# How a Nanobody Reads the Ribosomal Protein bS6c

The target is small ribosomal subunit protein bS6c from Phaeocystis, shown here as a sequence that may be one domain of it.

Target sequence: MRKELELYEIILLLDPNLIDNEVNNKIEFYQEFLMGKGSKVMVQNQGRKGLSYAIKKFEAANFIQIVFLGNGKLINLLNSTIRRDERVLRHIVTKLNKTF

Starting nanobody sequence: QVQLQESGGGLVMTGGSLRLSCAVSGRTDSIINVAWFRQAPGKEREFVSGMIAASTFTYSADSVKDRFTISRDKTKNTVYLQMNSLKPEDTAVYYCAADATANLDYSREKETYDYWGQGTQVTVSS

Modelled complex:
Amino acid sequence: MRKELELYEIILLLDPNLIDNEVNNKIEFYQEFLMGKGSKVMVQNQGRKGLSYAIKKFEAANFIQIVFLGNGKLINLLNSTIRRDERVLRHIVTKLNKTF
Amino acid sequence: QVQLQESGGGLVMTGGSLRLSCAVSGRTDSIINVAWFRQAPGKEREFVSGMIAASTFTYSADSVKDRFTISRDKTKNTVYLQMNSLKPEDTAVYYCAADATANLDYSREKETYDYWGQGTQVTVSS
């Protein structure tokens, strides 16, 4: 069943101890994952930032912002993939409203 | 039907700052991307900075990314371009543009944008 694609944003908080090449590899992995499922994707590395409170004992994270076209099915696939990725400390998915 | 109106242009000295405004009206609930472009005399209109309207996601041309910041005031349906450390080469007519189609792959290309303002002149003097 084909459903209308909607605009989503996901923020990935990656292990702060990843070196630049490893962060880039993660970005490429998720970008290719989404594109391989037919999504259109924009990705931005926001860099390493401190956290207001620790997550899994880390006090910082590499913040990756991804805006993409998807639906509930793609979101479920993405969530499952992220949950298996030990280098992702947290992720936050938001459906973006079209209202300006 | 989306209407865009730029303001805030003017004459400024090298090293100075200006903030451009783009008032967005009409069927604004359809807008996905808003971007600033500029056109210097004798040159092609070029991408400056853009954003996804419902997000904090912003993107800029390499030449301005450390000096220009795009932002939005949700309560006023207004998009801003804060331009700092201005140089003579920033002299141009600046245009606000909006896209109602989620063509994320081509968000830096002028052909992607359906709606355009009339432009505001920025002149940076030595």
């Amino acid at each position: 069943m084909r459903k209308e694609l909607e605009l989503y944003e996901i923020i990935l908080l990656l292990d702060p101890n990843l070196i630049d090449n490893e962060v880039n590899n993660k970005i490429e992995f998720y970008q290719e994952f989404l594109m391989g499922k037919g999504s259109k994707v924009m990705v931005q590395n926001q860099g390493r930032k401190g956290l207001s409170y620790a997550i899994k004992k880390f006090e910082a994270a590499n913040f990756i912002q991804i805006v993409f076209l998807g639906n509930g099915k793609l979101i479920n696939l993405l969530n499952s993939t992220i949950r298996r990725d030990e280098r992702v400390l947290r992720h936050i998915v938001t459906k973006l409203n079209k209202t300006f | 039907q989306v209407q865009l109106q730029e303001s805030g242009g003017g004459l400024v000295m090298t090293g100075g700052s200006l903030r451009l405004s783009c008032a967005v009206s009409g069927r604004t609930d359809s807008i996905i991307n808003v971007a600033w472009f500029r056109q210097a005399p004798g040159k092609e209109r070029e991408f400056v900075s853009g954003m996804i309207a419902a997000s904090t996601f912003t993107y800029s041309a390499d030449s301005v990314k450390d000096r220009f910041t795009i932002s939005r005031d949700k309560t006023k349906n207004t998009v801003y371009l804060q331009m700092n450390s201005l140089k003579p080469e920033d002299t141009a007519v600046y245009y606000c543009a909006a896209d109602a189609t989620a063509n994320l792959d081509y968000s830096r290309e002028k052909e992607t944008y359906d709606y355009w303002g009339q432009g505001t002149q920025v002149t940076v003097s030595s």

Residues are numbered sequentially along each chain as shown. Structures and binding changes alike come from a structure prediction model; nothing here was measured in a laboratory.

## CDR2 at Met42 and Gln65

The first variant combines S30N/I32K/F57R/Y59T, spanning CDR1 and CDR2. It is predicted to bind much worse than the starting design, which stays the baseline. In that baseline, binder Phe57 spreads over the target's Met42, Val43, Gln44, Gln65 and Val67, Tyr59 packs against Met42, and Ile32 rests on Lys98. The model cannot settle on a position for the variant, so its new contacts are unknown. One likely problem is that Phe57 and Tyr59 both give up aromatic rings that cover the target's Met42. The four mutations cannot be separated.

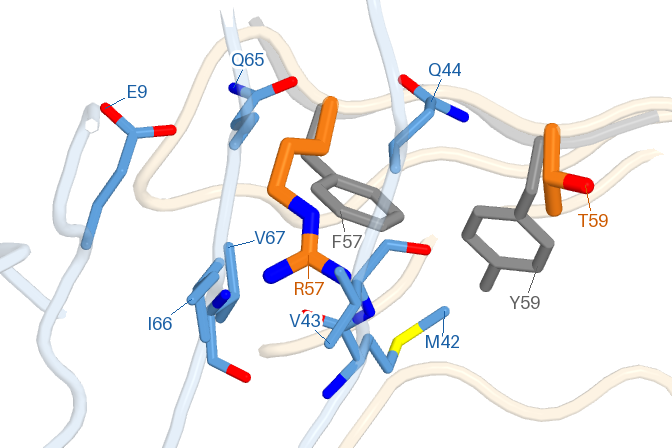
Binder mutations F57R and Y59T laid onto the earlier design's pose, with old side chains in gray, new ones in orange and target residues, including Met42, Gln65 and Val67, in blue. The close-ups each come from a single predicted structure, whose polar contacts are dashed; some don't hold up in repeat predictions, and the text doesn't count them.

Next comes S55Y/T56S, a pair of neighbors in CDR2. Predicted affinity falls sharply, and the baseline is unchanged. Before the change, binder Ser55 hydrogen-bonds to the target's Glu9 and touches Leu96, while Thr56 hydrogen-bonds to Gln65. Afterward neither residue is placed reliably. Serine at 56 keeps a hydroxyl, so the much larger tyrosine at 55 may be the harder change to accommodate, though the pair was only tested together.

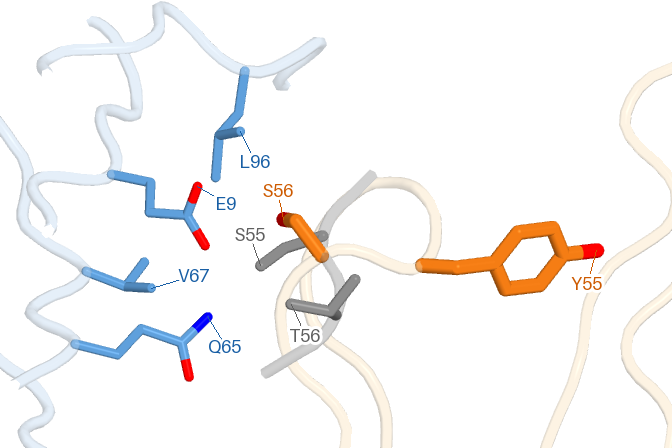
Binder mutations S55Y and T56S beside target residues Glu9, Gln65, Val67 and Leu96.

D29L/I31T/T56I/Y59S touches both CDR1 and CDR2. The modelled interface deteriorates badly, leaving the baseline in place. Binder Asp29 and Ile31 make only light contact with the target's Lys98–Phe100 stretch, whereas Thr56 hydrogen-bonds to Gln65 and Tyr59 covers Met42. The variant's own arrangement is too uncertain to read. Isoleucine at 56 has no polar group to offer Gln65, which probably hurts, but the loss of Tyr59 could matter as much.

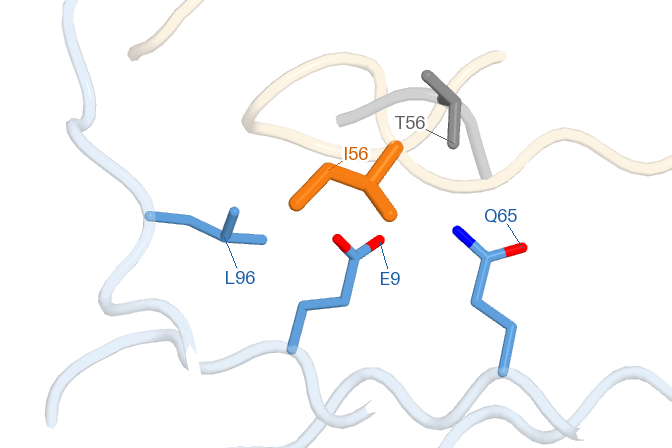
Binder mutation T56I laid onto the earlier design's pose, near target residues Glu9, Gln65 and Leu96.

## Small CDR2 Side Chains and the CDR1 Edge

A53V/S107L enlarges one side chain in CDR2 and one in CDR3. Predicted affinity is essentially unchanged, so the baseline is kept. Binder residue 53 packs on the target's Phe100 as either alanine or valine, and residue 107 packs on Met42 as either serine or leucine. The neighboring Ala102 loses its contact with Leu69. Both new side chains are nonpolar and keep their nonpolar partners, which fits the flat result.

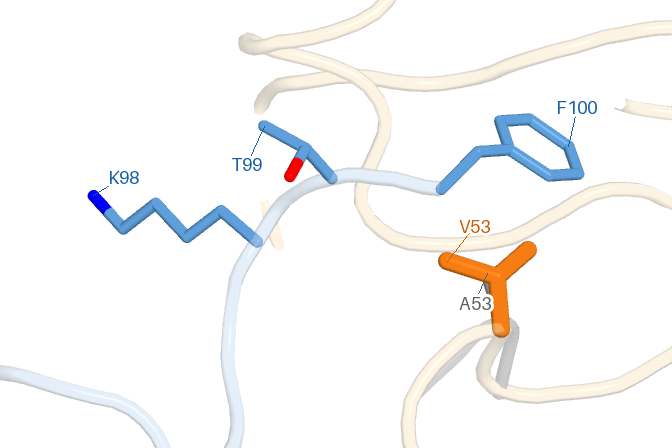
Binder mutation A53V near target residues Lys98, Thr99 and Phe100.

In I32L/A54G, one mutation lies in CDR1 and the other in CDR2. The variant is predicted to bind worse, and the baseline stands. Binder Ile32 had packed on the target's Lys98; Leu32 merely grazes Leu7. Residue 54 goes from firm packing on Leu96 and Asn97 to a light touch, as expected when glycine replaces alanine. Ala53 also lets go of Phe100, and Leu104 exchanges Leu7 for Val41, while Ile52 gains Met42. The losses may outweigh the gains, but the two mutations share the blame.

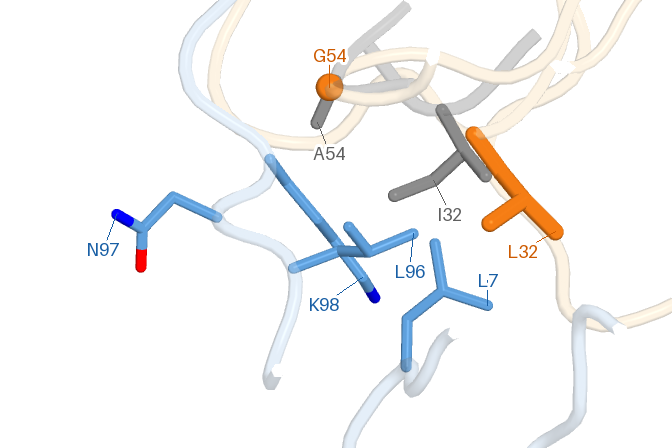
Binder mutations I32L and A54G near target residues Leu7, Leu96, Asn97 and Lys98.

I32T/S107P returns to the same CDR1 position and pairs it with a proline in CDR3. This variant is predicted to bind better, and both mutations carry forward into a new baseline. The contacts do not show why: binder Thr32 only brushes the target's Leu7 and Lys98, Pro107 packs on Met42 just as Ser107 did, and Ala102 drops Leu69. The gain belongs to the pair, since neither mutation was tested alone.

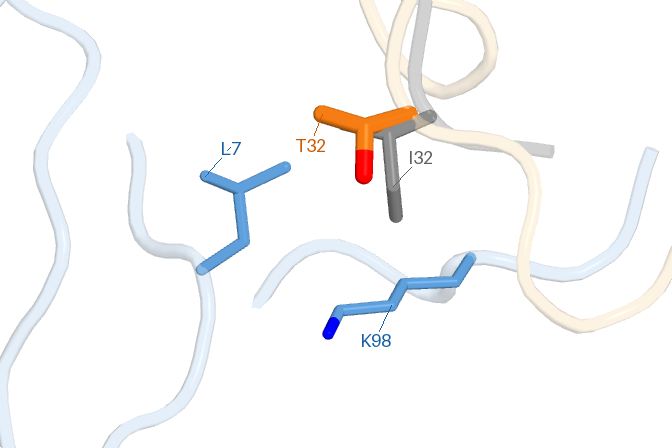
Binder mutation I32T near target residues Leu7 and Lys98.

A53N/T112V follows, with one mutation in CDR2 and one near the end of CDR3. It is expected to reduce affinity severely, and the baseline holds. Binder Asn53 still packs on the target's Phe100, as Ala53 did, and residue 112 has no steady contact with the target before or after. Nothing in these contacts accounts for so large a drop. It could come from either mutation or from both.

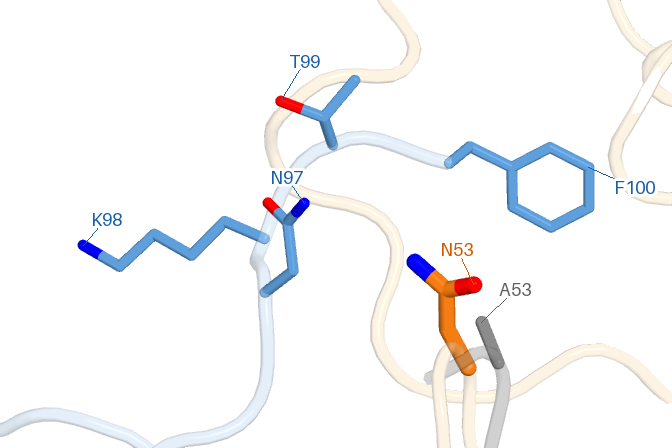
Binder mutation A53N near target residues Asn97, Lys98, Thr99 and Phe100.

S30I/S55Q changes a CDR1 residue at the edge of the interface and a CDR2 residue within it. Predicted affinity decreases greatly; the baseline remains. Binder Ser55 had held the target's Glu9 through a hydrogen bond and packed on Leu96, but Gln55 keeps neither contact. Next to it, Thr56 now reaches Gln65 through its backbone instead of its side chain, and Leu104 leaves Leu7. Glutamine is polar too, so its greater size is the likelier difficulty at 55. Ser30 had only grazed Lys98, and Ile30 makes no steady contact.

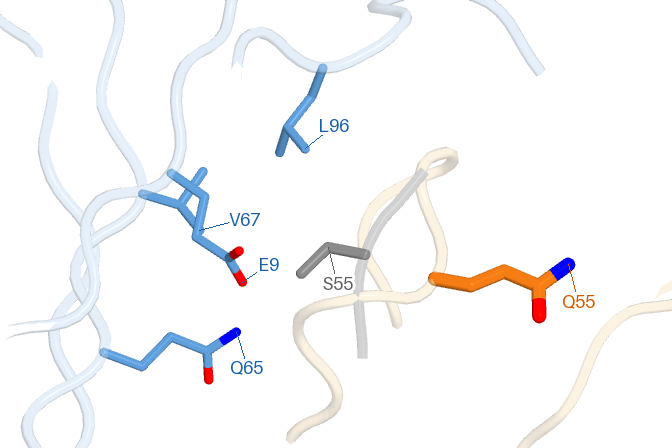
Binder mutation S55Q near target residues Glu9, Gln65, Val67 and Leu96.

## CDR3 on the Met42 Surface

Y59W/L104I/P107V reshapes three nonpolar contacts. The modelled interface gets worse, and the baseline does not move. Binder Trp59 and Val107 both still pack on the target's Met42. The visible difference is at 104: leucine touches Leu7, Lys40, Met42, Val67 and Phe68, while isoleucine loses Val67 and Phe68 and picks up Val41. That narrower reach is a plausible cause, though not an isolated one.

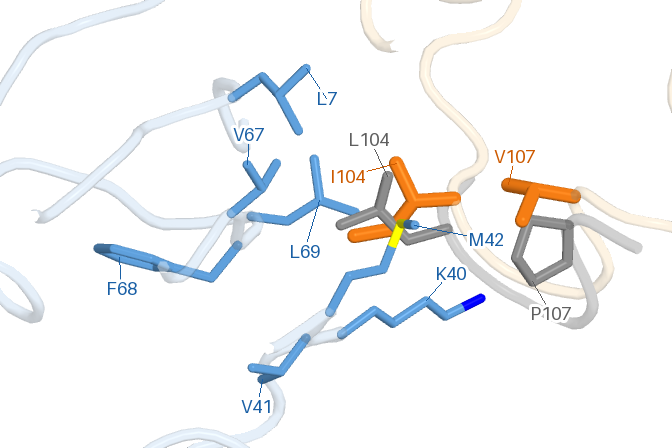
Binder mutations L104I and P107V near target residues including Leu7, Lys40, Met42, Val67 and Phe68.

F57L/N103H/L104F/D105H replaces one CDR2 residue and three consecutive residues in CDR3. It is predicted to bind far worse, so the baseline stays. Binder Asp105 had formed a salt bridge with the target's Lys40, Phe57 and Leu104 had covered the nonpolar surface around Met42, and Asn103 had no steady contact. The model finds no dependable placement for the variant. Histidine cannot supply aspartate's negative charge opposite Lys40, a likely handicap among several simultaneous changes.

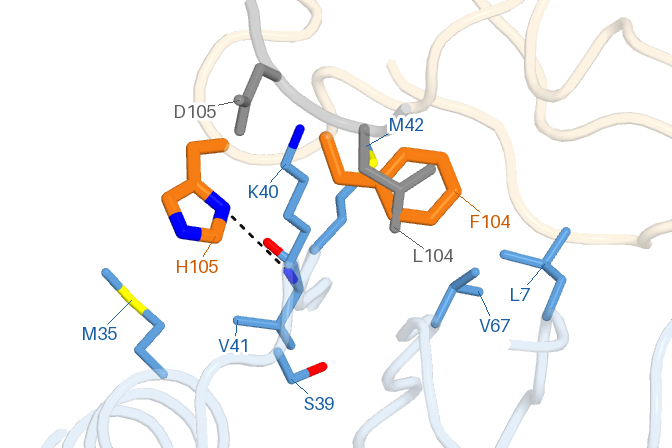
Binder mutations L104F and D105H near target residues including Leu7, Lys40, Val41, Met42 and Val67.

T28M/I31E/T58L/Y59S moves back to CDR1 and CDR2. Predicted affinity drops by a large margin, and the baseline is retained. Binder Thr28 had packed on the target's Phe100, Ile31 had lightly touched Lys98 and Phe100, and Tyr59 had sat on Met42. Residue 58 had offered Gln44 a hydrogen bond from its backbone rather than its side chain. The new contacts cannot be read with confidence. Serine at 59 removes an aromatic ring from Met42, which may contribute, but nothing here singles it out.

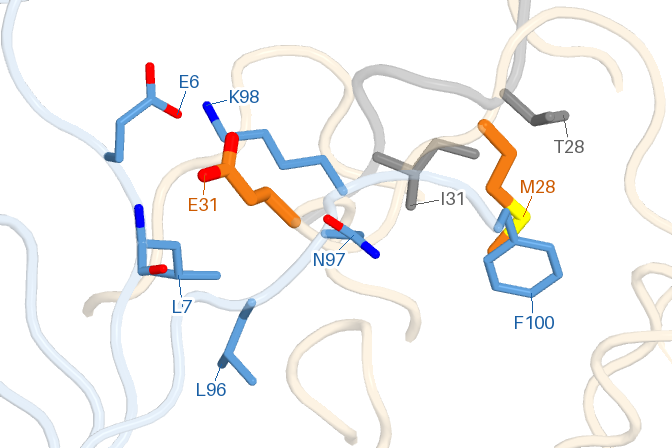
Binder mutations T28M and I31E laid onto the earlier design's pose, near target residues including Leu7, Leu96, Lys98 and Phe100.

L104F/P107V tests a larger, aromatic side chain at 104 with valine again at 107. The variant is predicted to bind worse, and the baseline is untouched. Binder Phe104 keeps the target's Leu7, Lys40, Met42 and Val67 and gains Val41, but loses Phe68. Asp105 no longer packs against Lys40, and Val107 still meets Met42. Phenylalanine's extra bulk may disturb this corner, although P107V could also be responsible.

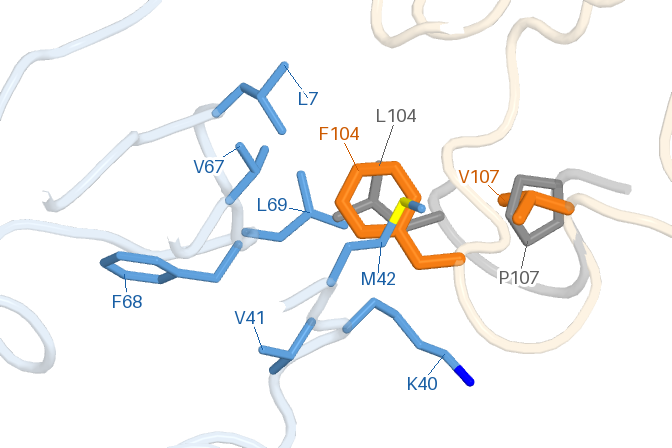
Binder mutations L104F and P107V near target residues including Leu7, Lys40, Met42, Val67 and Phe68.

## The Lys98–Phe100 Segment and Outer CDR3

N33L/A53N/A54G/T58I brings together four mutations from CDR1 and CDR2, two of them seen earlier in other company. This variant is predicted to bind better, and all four join I32T/S107P in the new baseline. Binder Asn53 now packs on the target's Lys98 and Phe100 and hydrogen-bonds to Thr99, including its backbone. Framework residue Arg72 gains a hydrogen bond to Thr99 as well. Asparagine offers polar groups that alanine lacks, so these bonds may help, but the gain belongs to the set. Gly54 only skims Leu96, Asn97 and Thr99, Leu33 lightly touches Met42, and residue 58 keeps its backbone hydrogen bond to Gln44.

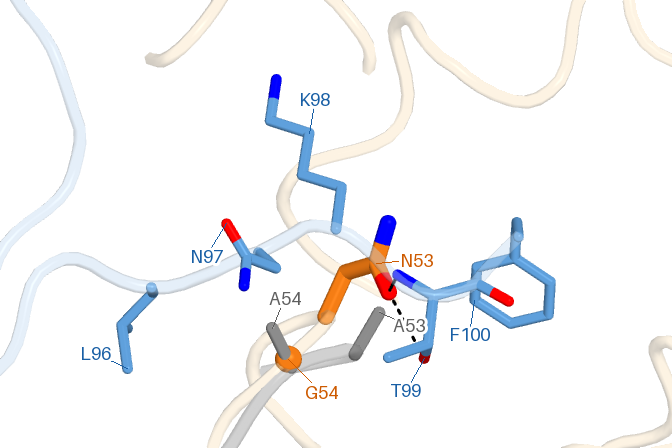
Binder mutations A53N and A54G near target residues Leu96, Asn97, Lys98, Thr99 and Phe100.

Y106R/K110E/Y113F alters three CDR3 residues that have no steady contact with the target. Even so, the modelled interface improves, and all three mutations enter the baseline. None of the new side chains gains a steady contact either. Elsewhere, binder Thr32 now packs on the target's Leu7 and Ala102 on Leu69, but Asn53 loses its bond to the Thr99 backbone, Arg72 its bond to Thr99, and Leu104 its contact with Leu7. This mixed exchange does not explain the result.

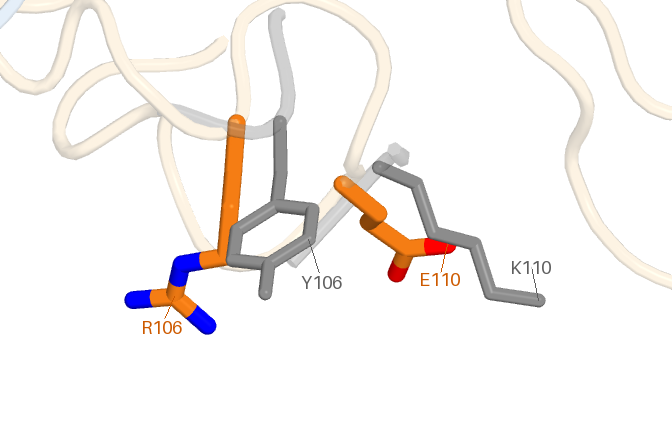
Binder mutations Y106R and K110E, with no target residue close enough to be drawn.

## Polar and Nonpolar Contacts across the CDRs

S55R/Y59W/N103D/P107N changes two residues in CDR2 and two in CDR3. It is expected to reduce affinity drastically, and the baseline survives. There, binder Ser55 hydrogen-bonds to the target's Glu9 and Gln65, Asn103 to Lys40, and both Tyr59 and Pro107 pack on Met42. The variant has no trustworthy placement. Arginine is far larger than serine, a probable burden at 55, even with acidic Glu9 nearby. The other three mutations may add to the damage.

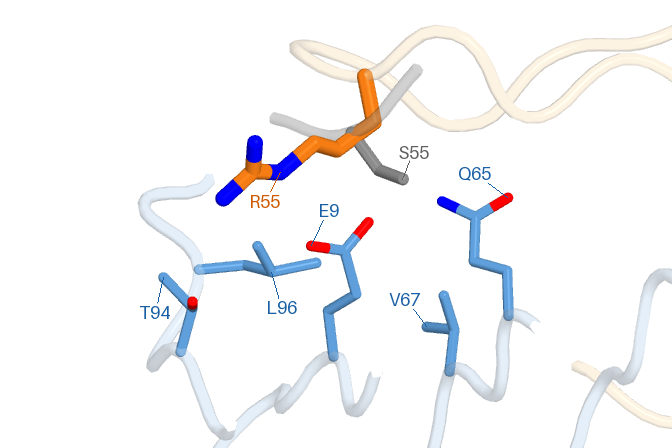
Binder mutation S55R near target residues Glu9, Gln65, Val67, Thr94 and Leu96.

T28S/S55T/N103L makes two conservative changes and one from polar to nonpolar. Predicted affinity again falls steeply, leaving the baseline as it was. Binder Thr55 packs on the target's Glu9 and Leu96 but loses Ser55's hydrogen bonds to Glu9 and Gln65. Leu103 gives up the bond to Lys40 and barely reaches Leu69, as expected of a side chain with no polar group. Ser28 still packs on Phe100 and adds a backbone-to-backbone hydrogen bond there. The lost polar contacts probably matter, but their shares are unknown.

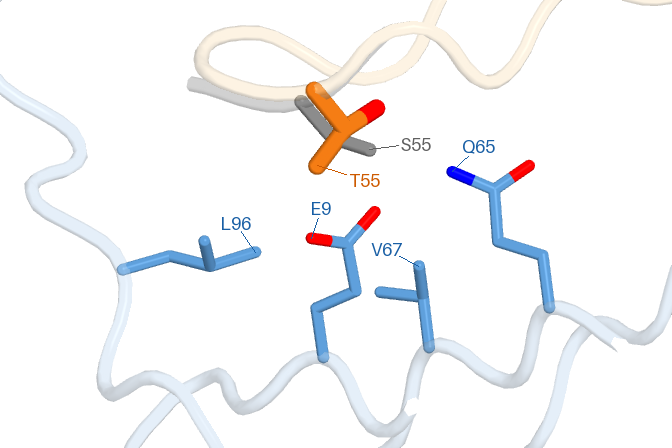
Binder mutation S55T near target residues Glu9, Gln65, Val67 and Leu96.

F57P/D105T/P107F strikes CDR2 and CDR3 together. The variant is predicted to bind much worse and leaves the baseline unaltered. Binder Phe57 had covered the target's Met42, Val43, Gln44, Gln65 and Val67, Asp105 had packed on Lys40, and Pro107 on Met42. None of the replacements can be located with confidence. Proline is smaller than phenylalanine and has no aromatic ring, so it probably covers less of this surface; the CDR3 mutations may also contribute.

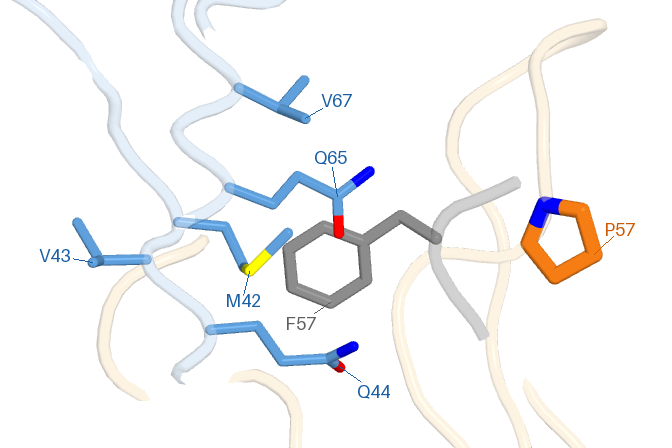
Binder mutation F57P near target residues Met42, Val43, Gln44, Gln65 and Val67.

T32I/L33F/I58T/E109R restores the original residues at 32 and 58 while introducing new ones at 33 and 109. It is predicted to bind worse, so the baseline is kept. Binder Ile32 only grazes the target's Leu7 and Lys98, where Thr32 had packed on Leu7. Phe33 gains packing on Met42, and Leu104 regains Leu7, but Asn53 loses Lys98 and Ala102 loses Leu69. Residue 58 keeps its backbone bond to Gln44, and residue 109 never makes steady contact. The contact changes are mixed and do not identify a cause.

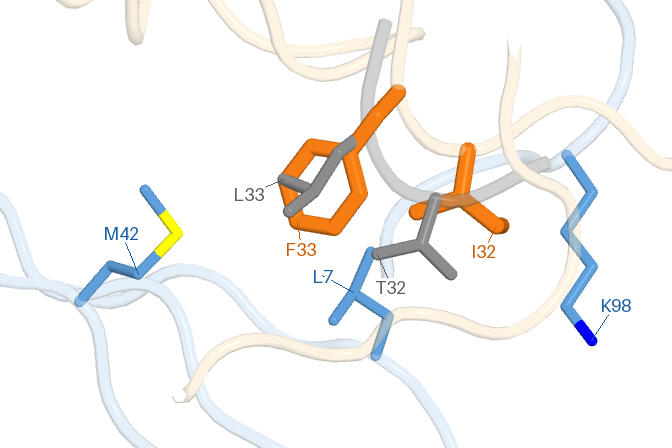
Binder mutations T32I and L33F near target residues Leu7, Met42 and Lys98.

## The Final Design

The overall best is the last baseline, which carries I32T/N33L/A53N/A54G/T58I/Y106R/S107P/K110E/Y113F. It is predicted to bind far better than the starting nanobody.

Final nanobody sequence: QVQLQESGGGLVMTGGSLRLSCAVSGRTDSITLVAWFRQAPGKEREFVSGMINGSTFIYSADSVKDRFTISRDKTKNTVYLQMNSLKPEDTAVYYCAADATANLDRPREEETFDYWGQGTQVTVSS

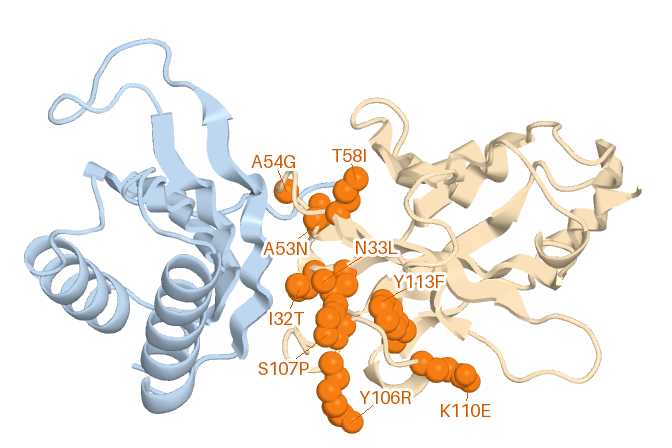
The whole final complex, with the target in pale blue, the binder in pale orange and the side chains that differ from the start as orange spheres.

## What This Target Wants from a Binder

The predictions favor an aromatic, nonpolar center. Binder Phe57 covers the target from Met42 to Val67, and Tyr59 supports it at Met42. Every replacement at either position accompanied a predicted loss, always alongside other mutations. Leu104 also looks worth keeping, since isoleucine and phenylalanine both appeared in weaker variants.

Around that center, the predictions favor small or precise polar groups. Ser55 faces Glu9 and Gln65, and tyrosine, glutamine, arginine and even threonine there all came with large predicted losses. Thr56 is best left to bond with Gln65. Asp105 suits the positive charge of Lys40, and Asn103 can add a hydrogen bond to it; avoid replacing either without good reason.

At the Lys98–Phe100 segment, Asn53 looks useful, but only in context: it appeared in one much weaker variant and in one improved one. Gly54 has a similarly mixed history. Thr32 and Pro107 are favored, though they improved the design only as a pair. Leu33 and Ile58 remain tentative choices, as do the outer CDR3 mutations, whose predicted benefit has no visible contact behind it.